The target is ferredoxin–NADP reductase from Lactococcus lactis subsp. lactis.

Target sequence: MQELDLIIVGAGPVGLYAAFYAGMRGLSVAIIESAQVPGGQPQNLYPEKLIYDIAGLPAVTGADLTKNLLEQLAQISHRLFLGESVQKIEKEEGIFSVTTDKSTRRAKGVLLTTGAGLLKPRKLGIDNEETLANEGKISYFITSLKEFEGKNVAVFGGGDSALDWSLMLEKVAKNVHLVHRRTAFRGHEITVDRVMNSNVQVHTPYTFSNLIENELELKKIKSEESLNFSIDKILVNYGFLTNQVTLAENLEVSRNGRVKADSMMQSNIEGLYVAGDASDYPGKMPLMSVGFGEAVHAINAMTKKLEFDHPLRGGHSSSIF

Starting minibinder: MELLKDINDDSDYYYFRLGGTQAIFDSEQFIVFLIFLEKNGLFEIMEVTFEQITKEEAEELEE

Modelled complex:
């Protein structure tokens, strides 16, 4: 394996933009992404939802943002590795070895753009859950409301996401059952009131008991009382586990699992940088606009700190292209 | 869709170029990525090329 100048971990918006900027500066770049497609959360969780706070784009969907970033990135040469999960990052004699579930690649620098860590949805905790999810019976995200049109839907959760989705689903589904294991919801009082005044059927304090074909059984907490009704789809909004991945030995992370960064976006490990929602520092704002700037700052700092075996490009993009 | 018909061989690898972007996929990844490109409208705005390669060729390109 040829040694790269830079390996970028993550192909969300910040990672895609970082790769473009690094390639523009003359760095050899590979991107390694665990998902099967690039684009991160905007592409995978809300591809049809409009985003209004990207500079230069008055309104853009998550899918169109990904399209624009890939078009921009295609102007420079780089390698894209999808479906590979980075498991370990080691540094020996000033060179990083980045090990995935499929390979090991070497680079002078590494930039982490993994978002708020690996997002793993909290699950119902039933035996055949994975099979049901693969069949589309259980979902943890909604990418299209069309999948729920005319369907009987159960939404599990007690936070703002569960409440908001229940109200949105009410507009297109046949029936919506909102199920929460506590009598009190964690969501905003105004949103709870809207749900209670809607056609959403609220079931508290209940939890999942059984599912046979389309017959869902709920059981009341600390009771023998149960409810049964027909459902076609289940949406689980129990939140996400912040996966504190120990990618590198002695990597300093904050309490929320994000990588601590200095003013140059470098971690405590020399040559290992972080940008976007994966980073933490005083005053950090978890916005894509901030992450794009952090990527530029990190790469520029890299070009001054690390030694590369070839000349780099500087100056403005118009003088390069 | 004609391209999806051609890639049903599970033993195949594909070397993919999207302008300056280079990727190597197995058959399953290739199908997923083609659907992604079509769905996002990228075929209409970018030069896209790909070629079927052997496992040995894929390993050489990733060395």
């Amino acid at each position: 394996m040829q040694e790269l100048d830079l390996i970028i971990v993550g192909a969300g918006p910040v990672g895609l933009y970082a790769a473009f900027y690094a390639g523009m500066r003359g760095l050899s770049v590979a991107i390694i992404e665990s998902a099967q497609v690039p684009g991160g959360q905007p592409q995978n969780l809300y591809p049809e939802k409009l985003i209004y706070d990207i500079a230069g784009l008055p309104a853009v969907t998550g899918a169109d943002l990904t399209k624009n970033l890939l078009e921009q990135l295609a102007q420079i040469s780089h390698r894209l590795f999808l479906g590979e999960s980075v498991q370990k990052i080691e540094k020996e004699e000033g060179i990083f070895s980045v090990t995935t579930d499929k390979s090991t690649r070497r680079a002078k620098g590494v930039l982490l753009t993994t978002g708020a860590g690996l997002l793993k949805p909290r699950k119902l905790g039933i035996d055949n859950e994975e099979t049901l999810a693969n069949e589309g019976k259980i979902s943890y995200f909604i990418t299209s409301l069309k999948e729920f049109e005319g369907k009987n839907v159960a939404v599990f959760g007690g936070g703002d996401s569960a409440l908001d989705w229940s109200l949105m689903l009410e507009k297109v589904a046949k029936n919506v059952h909102l199920v929460h294991r506590r009598t009190a919801f964690r969501g905003h009082e105004i949103t709870v009131d809207r749900v209670m005044n809607s056609n959403v059927q609220v079931h508290t304090p209940y939890t999942f008991s059984n599912l046979i074909e389309n017959e869902l059984e709920l059981k009341k907490i600390k009771s023998e009382e149960s409810l049964n009704f027909s459902i076609d789809k289940i949406l689980v909004n129990y939140g996400f586990l912040t996966n504190q991945v120990t990618l590198a030995e002695n990597l300093e992370v904050s309490r929320n699992g994000r990588v601590k960064a200095d003013s140059m976006m470098q971690s405590n490990i020399e040559g290992l940088y972080v940008a976007g929602d994966a980073s933490d520092y005083p005053g950090k704002m978890p916005l894509m606009s901030v992450g794009f700037g952090e990527a530029v700052h990190a790469i520029n700092a890299m070009t001054k700190k690390l030694e590369f075996d070839h000349p780099l490009r500087g100056g403005h993009s118009s003088s390069i292209f | 869709m004609e391209l999806l018909k051609d890639i049903n061989d599970d033993s195949d690898y594909y070397y993919f170029r999207l302008g300056g972007t280079q990727a190597i996929f197995d058959s399953e990844q290739f199908i997923v990525f083609l659907i992604f490109l079509e769905k996002n409208g990228l075929f209409e705005i970018m030069e896209v090329t790909f070629e079927q390669i052997t496992k040995e060729e894929a390993e050489e390109l990733e060395e």

Every structure and effect on binding here is a computer prediction, presumably a sensible guess, but never a measurement.

## Candidate 1

We begin with three substitutions in the binder: A23E, F36Y and L42T. Ala23 rests on the target's Leu80, Phe36 on its Val37, Pro38, Gln43, Thr66 and Leu70, and Leu42 on its Lys67 and Leu70.

Together they are predicted to weaken binding sharply, and no reliable complex emerges. All three add polarity at largely hydrophobic contacts, but we cannot apportion blame. The starting design remains the baseline, our best so far.

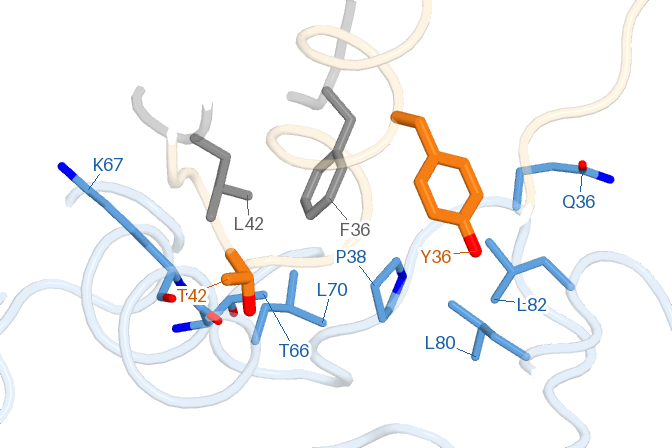
F36Y and L42T overlaid on the baseline pose near target Pro38, Lys67 and Leu70, with old side chains gray, new ones orange and target residues blue. Dashes in these pictures mark polar contacts in a single prediction; the text goes by what most predictions agree on, which may be fewer bonds.

## Candidate 2

Now take A23L alone, replacing the strand alanine that meets target Leu80.

The calculation strongly disfavors it and finds no convincing placement for the binder. Since leucine is hydrophobic too, the likely problem is lack of room.

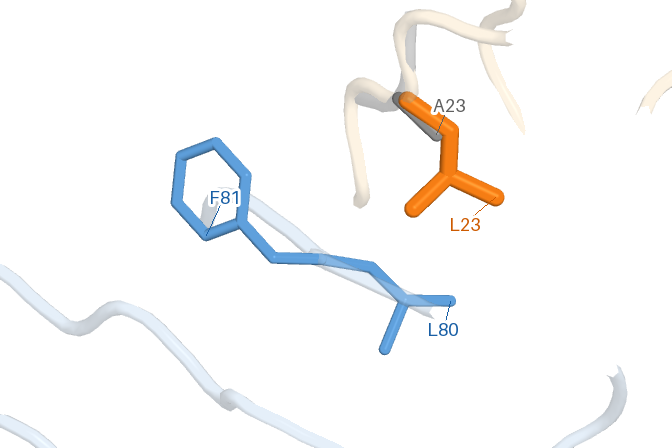
A23L overlaid on the baseline pose, beside target Leu80 and Phe81.

## Candidate 3

L18M changes a leucine in the binder's first strand that only grazes target Ala74.

This is expected to enhance affinity, and Met18 enters the baseline. Methionine is just as peripheral, and binder Met46 stops packing against Ala74, so the contacts don't explain the gain.

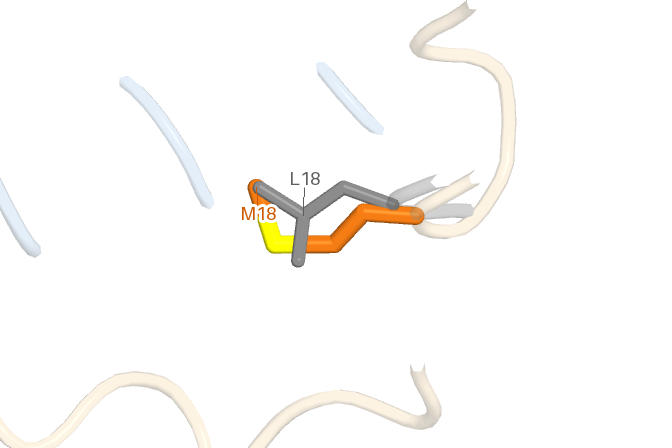
L18M, with no target residue close enough to draw.

## Candidate 4

Next comes T21K. The binder's Thr21 hydrogen-bonds to target His78 and nestles against both His78 and Leu80.

Binding is predicted to diminish greatly, with no trustworthy pose. A long, charged lysine probably cannot reproduce threonine's short hydrogen bond and close fit.

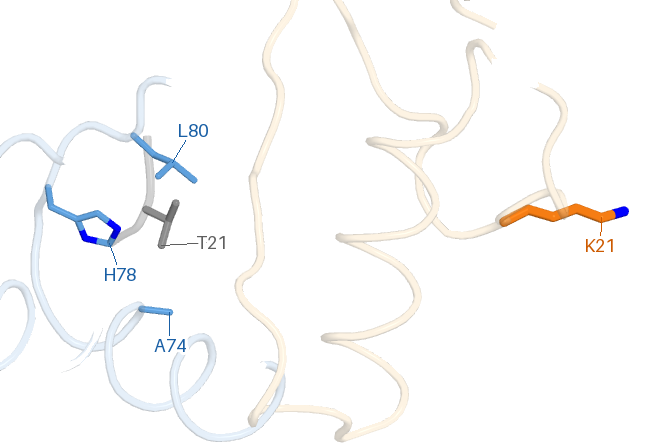
T21K overlaid on the baseline pose, among target Ala74, His78 and Leu80.

## Candidate 5

With F36L, we return to the helical phenylalanine that spans the target's Val37, Pro38, Gln43, Thr66 and Leu70.

We see a large drop in expected affinity. Leucine no longer reaches Thr66 or Leu70, and binder Met46 loses target Glu71. This patch seems to need the breadth of the ring.

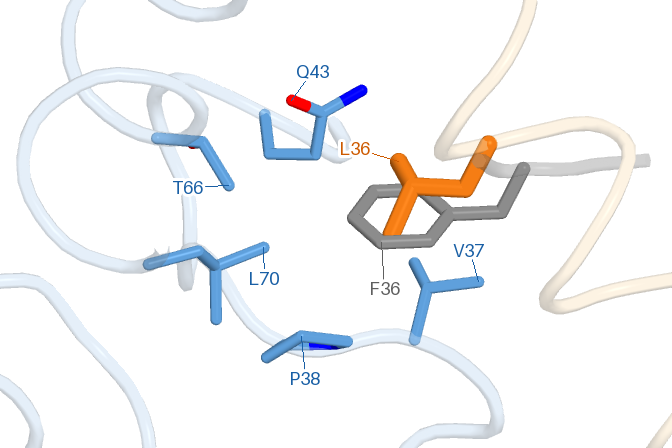
F36L with target Val37, Pro38, Gln43, Thr66 and Leu70.

## Candidate 6

E62R reverses a charge in the binder's last helix. In the current baseline, Glu62 only brushes target Arg79, Phe81 and Arg105.

The calculation favors it, so Arg62 is carried forward. Its backbone hydrogen-bonds to Arg105. That may help, though it hardly explains why a positive side chain suits such positive surroundings.

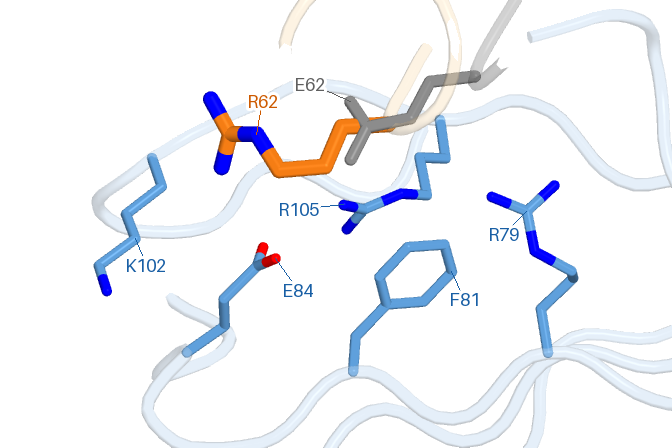
E62R near target Arg79, Phe81, Glu84, Lys102 and Arg105.

## Candidate 7

T21V puts a methyl in place of the hydroxyl on the threonine that bonds to target His78 and touches Leu80.

The substitution is predicted to weaken binding severely. Valine packs against the target's Leu73, Ala74 and Leu80 but loses His78, while binder Gln22 slips off target Arg79. With the shape nearly unchanged, the missing hydroxyl is the likely cause.

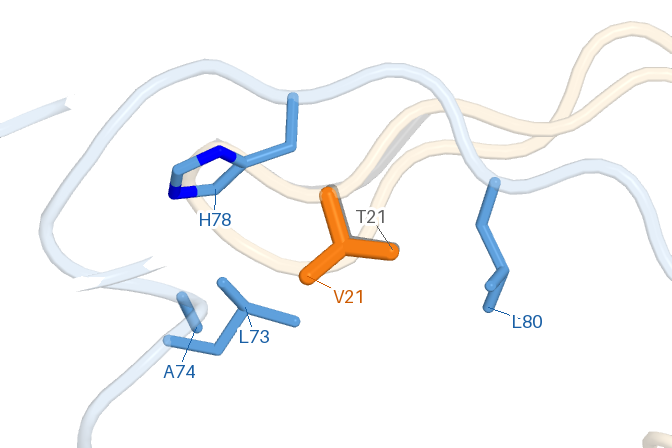
T21V among target Leu73, Ala74, His78 and Leu80.

## Candidate 8

I7V shortens a binder loop residue that has no lasting contact with the target.

Expected affinity is essentially unchanged, and the baseline stands. Valine also stays clear of the target. Binder Gln22 loses its packing on target Arg79, apparently at little cost.

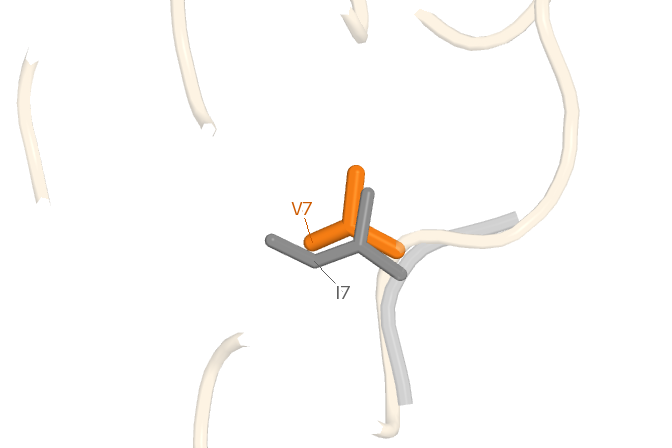
I7V, with no target residue within drawing range.

## Candidate 9

E63A trims the binder's final residue, which lightly touches target Met1 and Gln2.

The calculation is indifferent, and we keep Glu63. Alanine just skims Met1, suggesting that the glutamate contributes little.

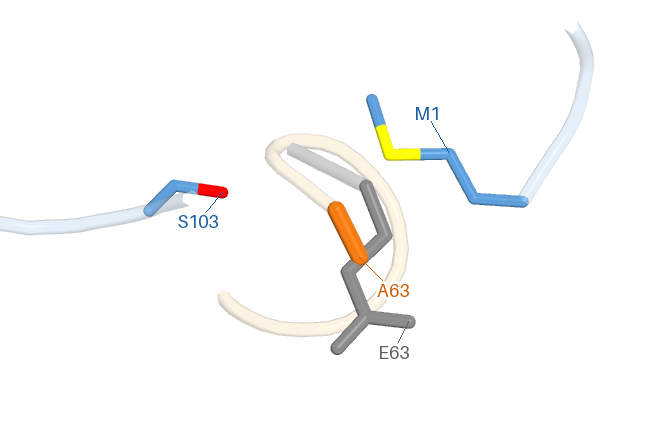
E63A near target Met1 and Ser103.

## Candidate 10

T21A removes both hydroxyl and methyl from the binder threonine lying against target His78 and Leu80.

This is expected to reduce affinity, though less than lysine or valine. Alanine still touches His78 but loses the hydrogen bond and Leu80, while binder Met46 regains target Ala74. All three replacements lack the hydroxyl; perhaps the smallest is simply easiest to accommodate.

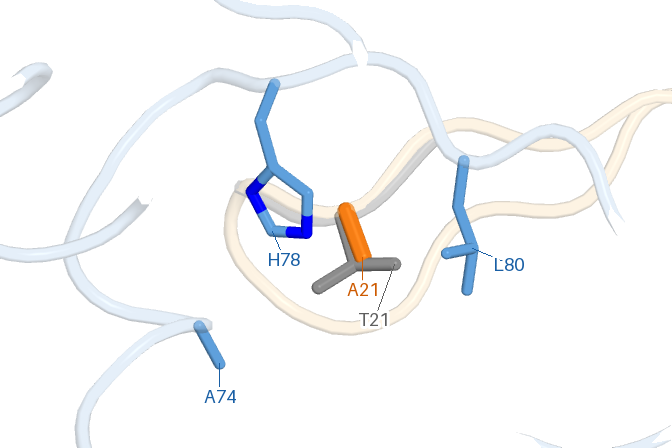
T21A beside target Ala74, His78 and Leu80.

## Candidate 11

Here we combine Q22E, F25L and R62L. Binder Gln22 hydrogen-bonds to target Ser77, lies against Arg79, and pairs through its backbone with His78 and Leu80. Phe25 rests on target Leu82, and Arg62's backbone bonds to target Arg105.

The calculation disfavors the set. Glu22 keeps only the backbone pairing, Leu25 loses steady contact, and Leu62 trades Arg105 for Phe81. Binder Ala23 gains packing on Leu80, but the losses presumably outweigh it, and none can be singled out.

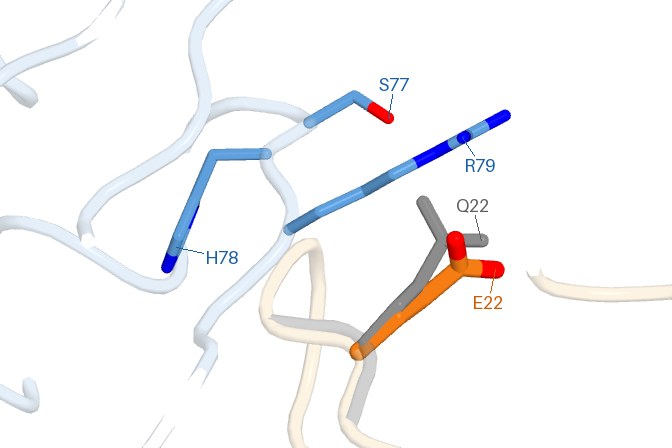
Q22E with target Ser77, His78 and Arg79.

## Candidate 12

Consider M18Y, N40I and L61Y. Binder Met18 grazes target Ala74, Asn40 hydrogen-bonds to target Gln43 and the backbone of Ala63, and Leu61's backbone bonds to target Arg79.

Predicted binding weakens substantially. Tyr18 packs against Glu71 and Ala74, and Tyr61 keeps the backbone bond. Ile40 touches Ala63 and Lys67 but cannot make asparagine's hydrogen bonds, and binder Gln22 loses Ser77 and Arg79. Added packing may be poor compensation for these polar contacts, though no substitution is isolated.

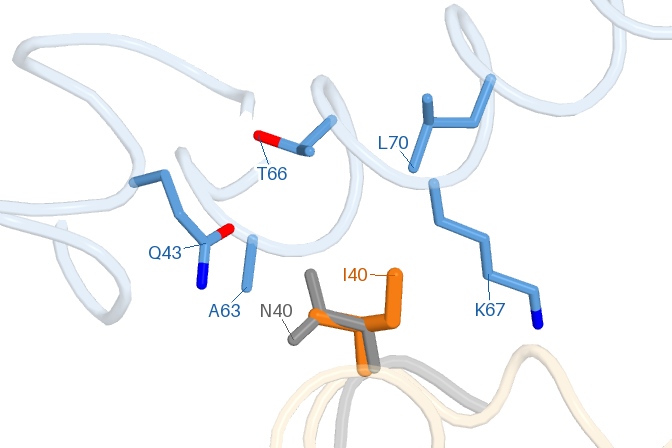
N40I among target Gln43, Ala63, Thr66, Lys67 and Leu70.

## Candidate 13

G41K adds a side chain to a binder loop at the fringe of target Lys67.

It is predicted to leave binding about the same and is not retained. The new lysine is equally marginal, which probably limits repulsion, and binder Met46 loses target Glu71 without evident penalty.

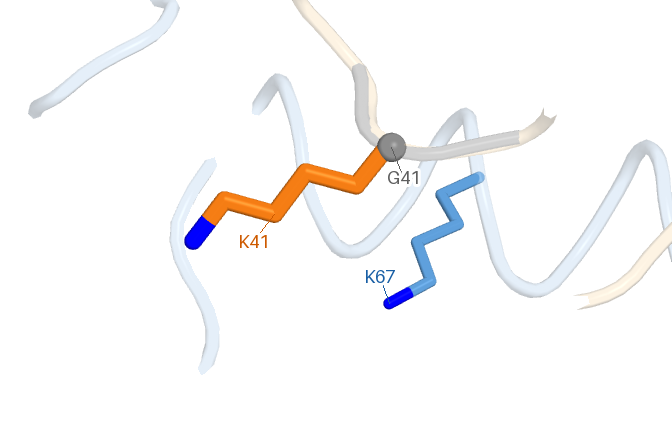
G41K beside target Lys67.

## Candidate 14

Now we have Q22E, F33W and E63K. Binder Gln22 engages the target from Ser77 through Leu80, Phe33 covers target Pro38 and Leu82, and Glu63 brushes target Met1 and Gln2.

The trio is predicted to boost binding, and all three join the baseline. Glu22 gives up Ser77 but keeps the backbone pairing and forms a salt bridge with Arg79. Trp33 extends its coverage to Leu80, while Lys63 merely skims Arg79. The charge pair and larger ring are plausible contributors, but Q22E made no such bridge in candidate 11, so context seems to matter.

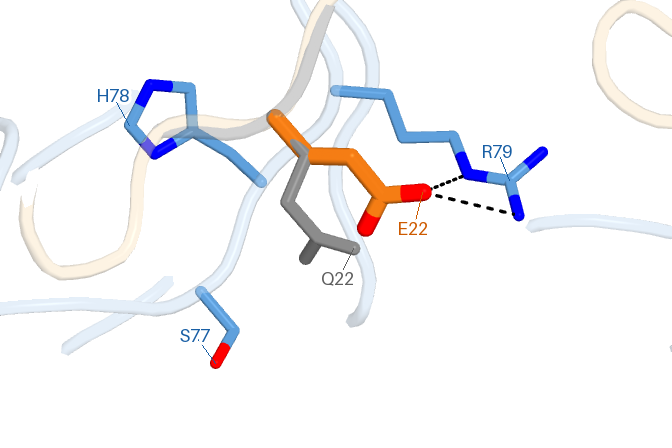
Q22E alongside target Ser77, His78 and Arg79.

## Candidate 15

V32I, M46V and Q52E come together. Binder Val32 sits at the edge of target Gln36 and Val37, Met46 lightly touches target Glu71 and Ala74, and Gln52 has no stable contact.

They are expected to reduce affinity. Ile32 packs against Gln36, Val46 stays marginal, and Glu52 remains off the interface. Binder Leu42 gains target Glu71, but Asn40 loses its bond to target Gln43 and Ile45 leaves target Lys67, so the cost may be indirect.

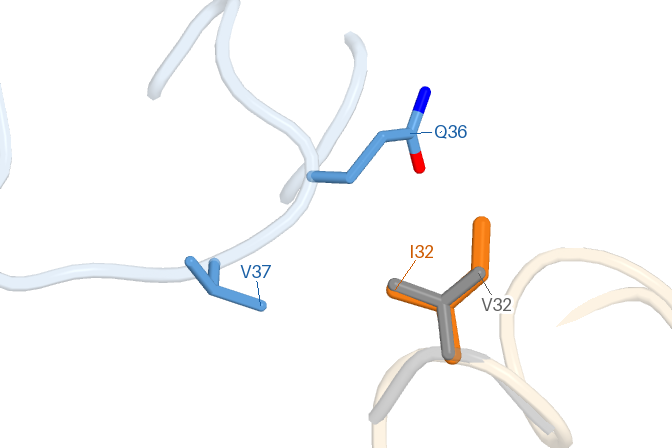
V32I next to target Gln36 and Val37.

## Candidate 16

This candidate carries W33P, E44Y and R62K. Binder Trp33 covers target Pro38, Leu80 and Leu82, and Glu44 grazes target Lys67. Arg62 bonds through its backbone to target Arg105 and sits near the like-charged Lys102.

The calculation heavily disfavors the combination, yielding no dependable pose. Proline removes a broad ring and tends to break helices, making it the natural suspect, although the other substitutions may contribute.

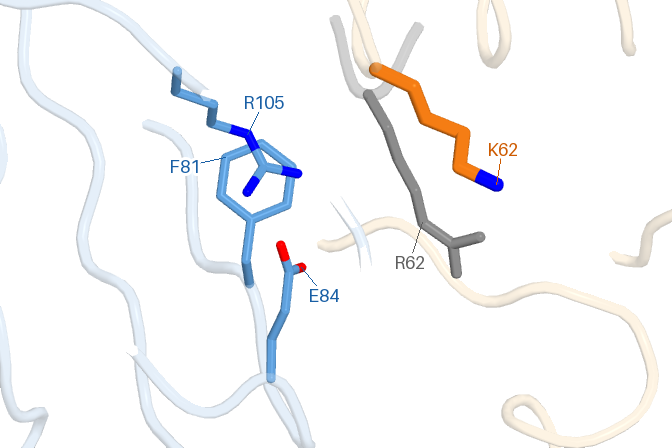
R62K near target Phe81, Glu84 and Arg105.

## What the target wants

The best design is candidate 14, carrying L18M, Q22E, F33W, E62R and E63K, and it is predicted to bind far more strongly than the starting design.

Final sequence: MELLKDINDDSDYYYFRMGGTEAIFDSEQFIVWLIFLEKNGLFEIMEVTFEQITKEEAEELRK

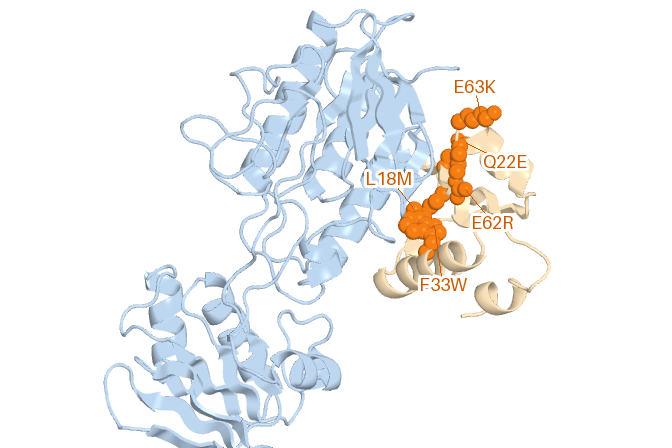
The final complex, with the target pale blue, the binder pale orange and substituted side chains as orange spheres.

The predictions favor a binder whose Gly20 and residue 22 pair through their backbones with target Ala74, His78 and Leu80. Along that stretch, they prefer threonine at 21 for its bond to His78, and little bulk at 23. Glutamate at 22 can pair with target Arg79, though its benefit is never isolated.

The favored design lays aromatic rings on the hydrophobic surface: Phe25 on target Leu82, Trp33 across Pro38, Leu80 and Leu82, and Phe36 from Val37 to Leu70. Binder Leu42 and Ile45 continue the packing around target Lys67. Polar anchors join binder Gln29 to the backbone of target Leu82, Asn40 to Gln43 and Ala63, and the backbones of Leu61 and Arg62 to Arg79 and Arg105. Met18 and Arg62 are preferred for reasons that remain unclear, while positions 7, 41 and 63 tolerate the changes tried.

The calculations argue against replacing Thr21, enlarging Ala23 or shrinking Phe36 and, more tentatively, against a hydrophobic residue at 40 or proline at 33.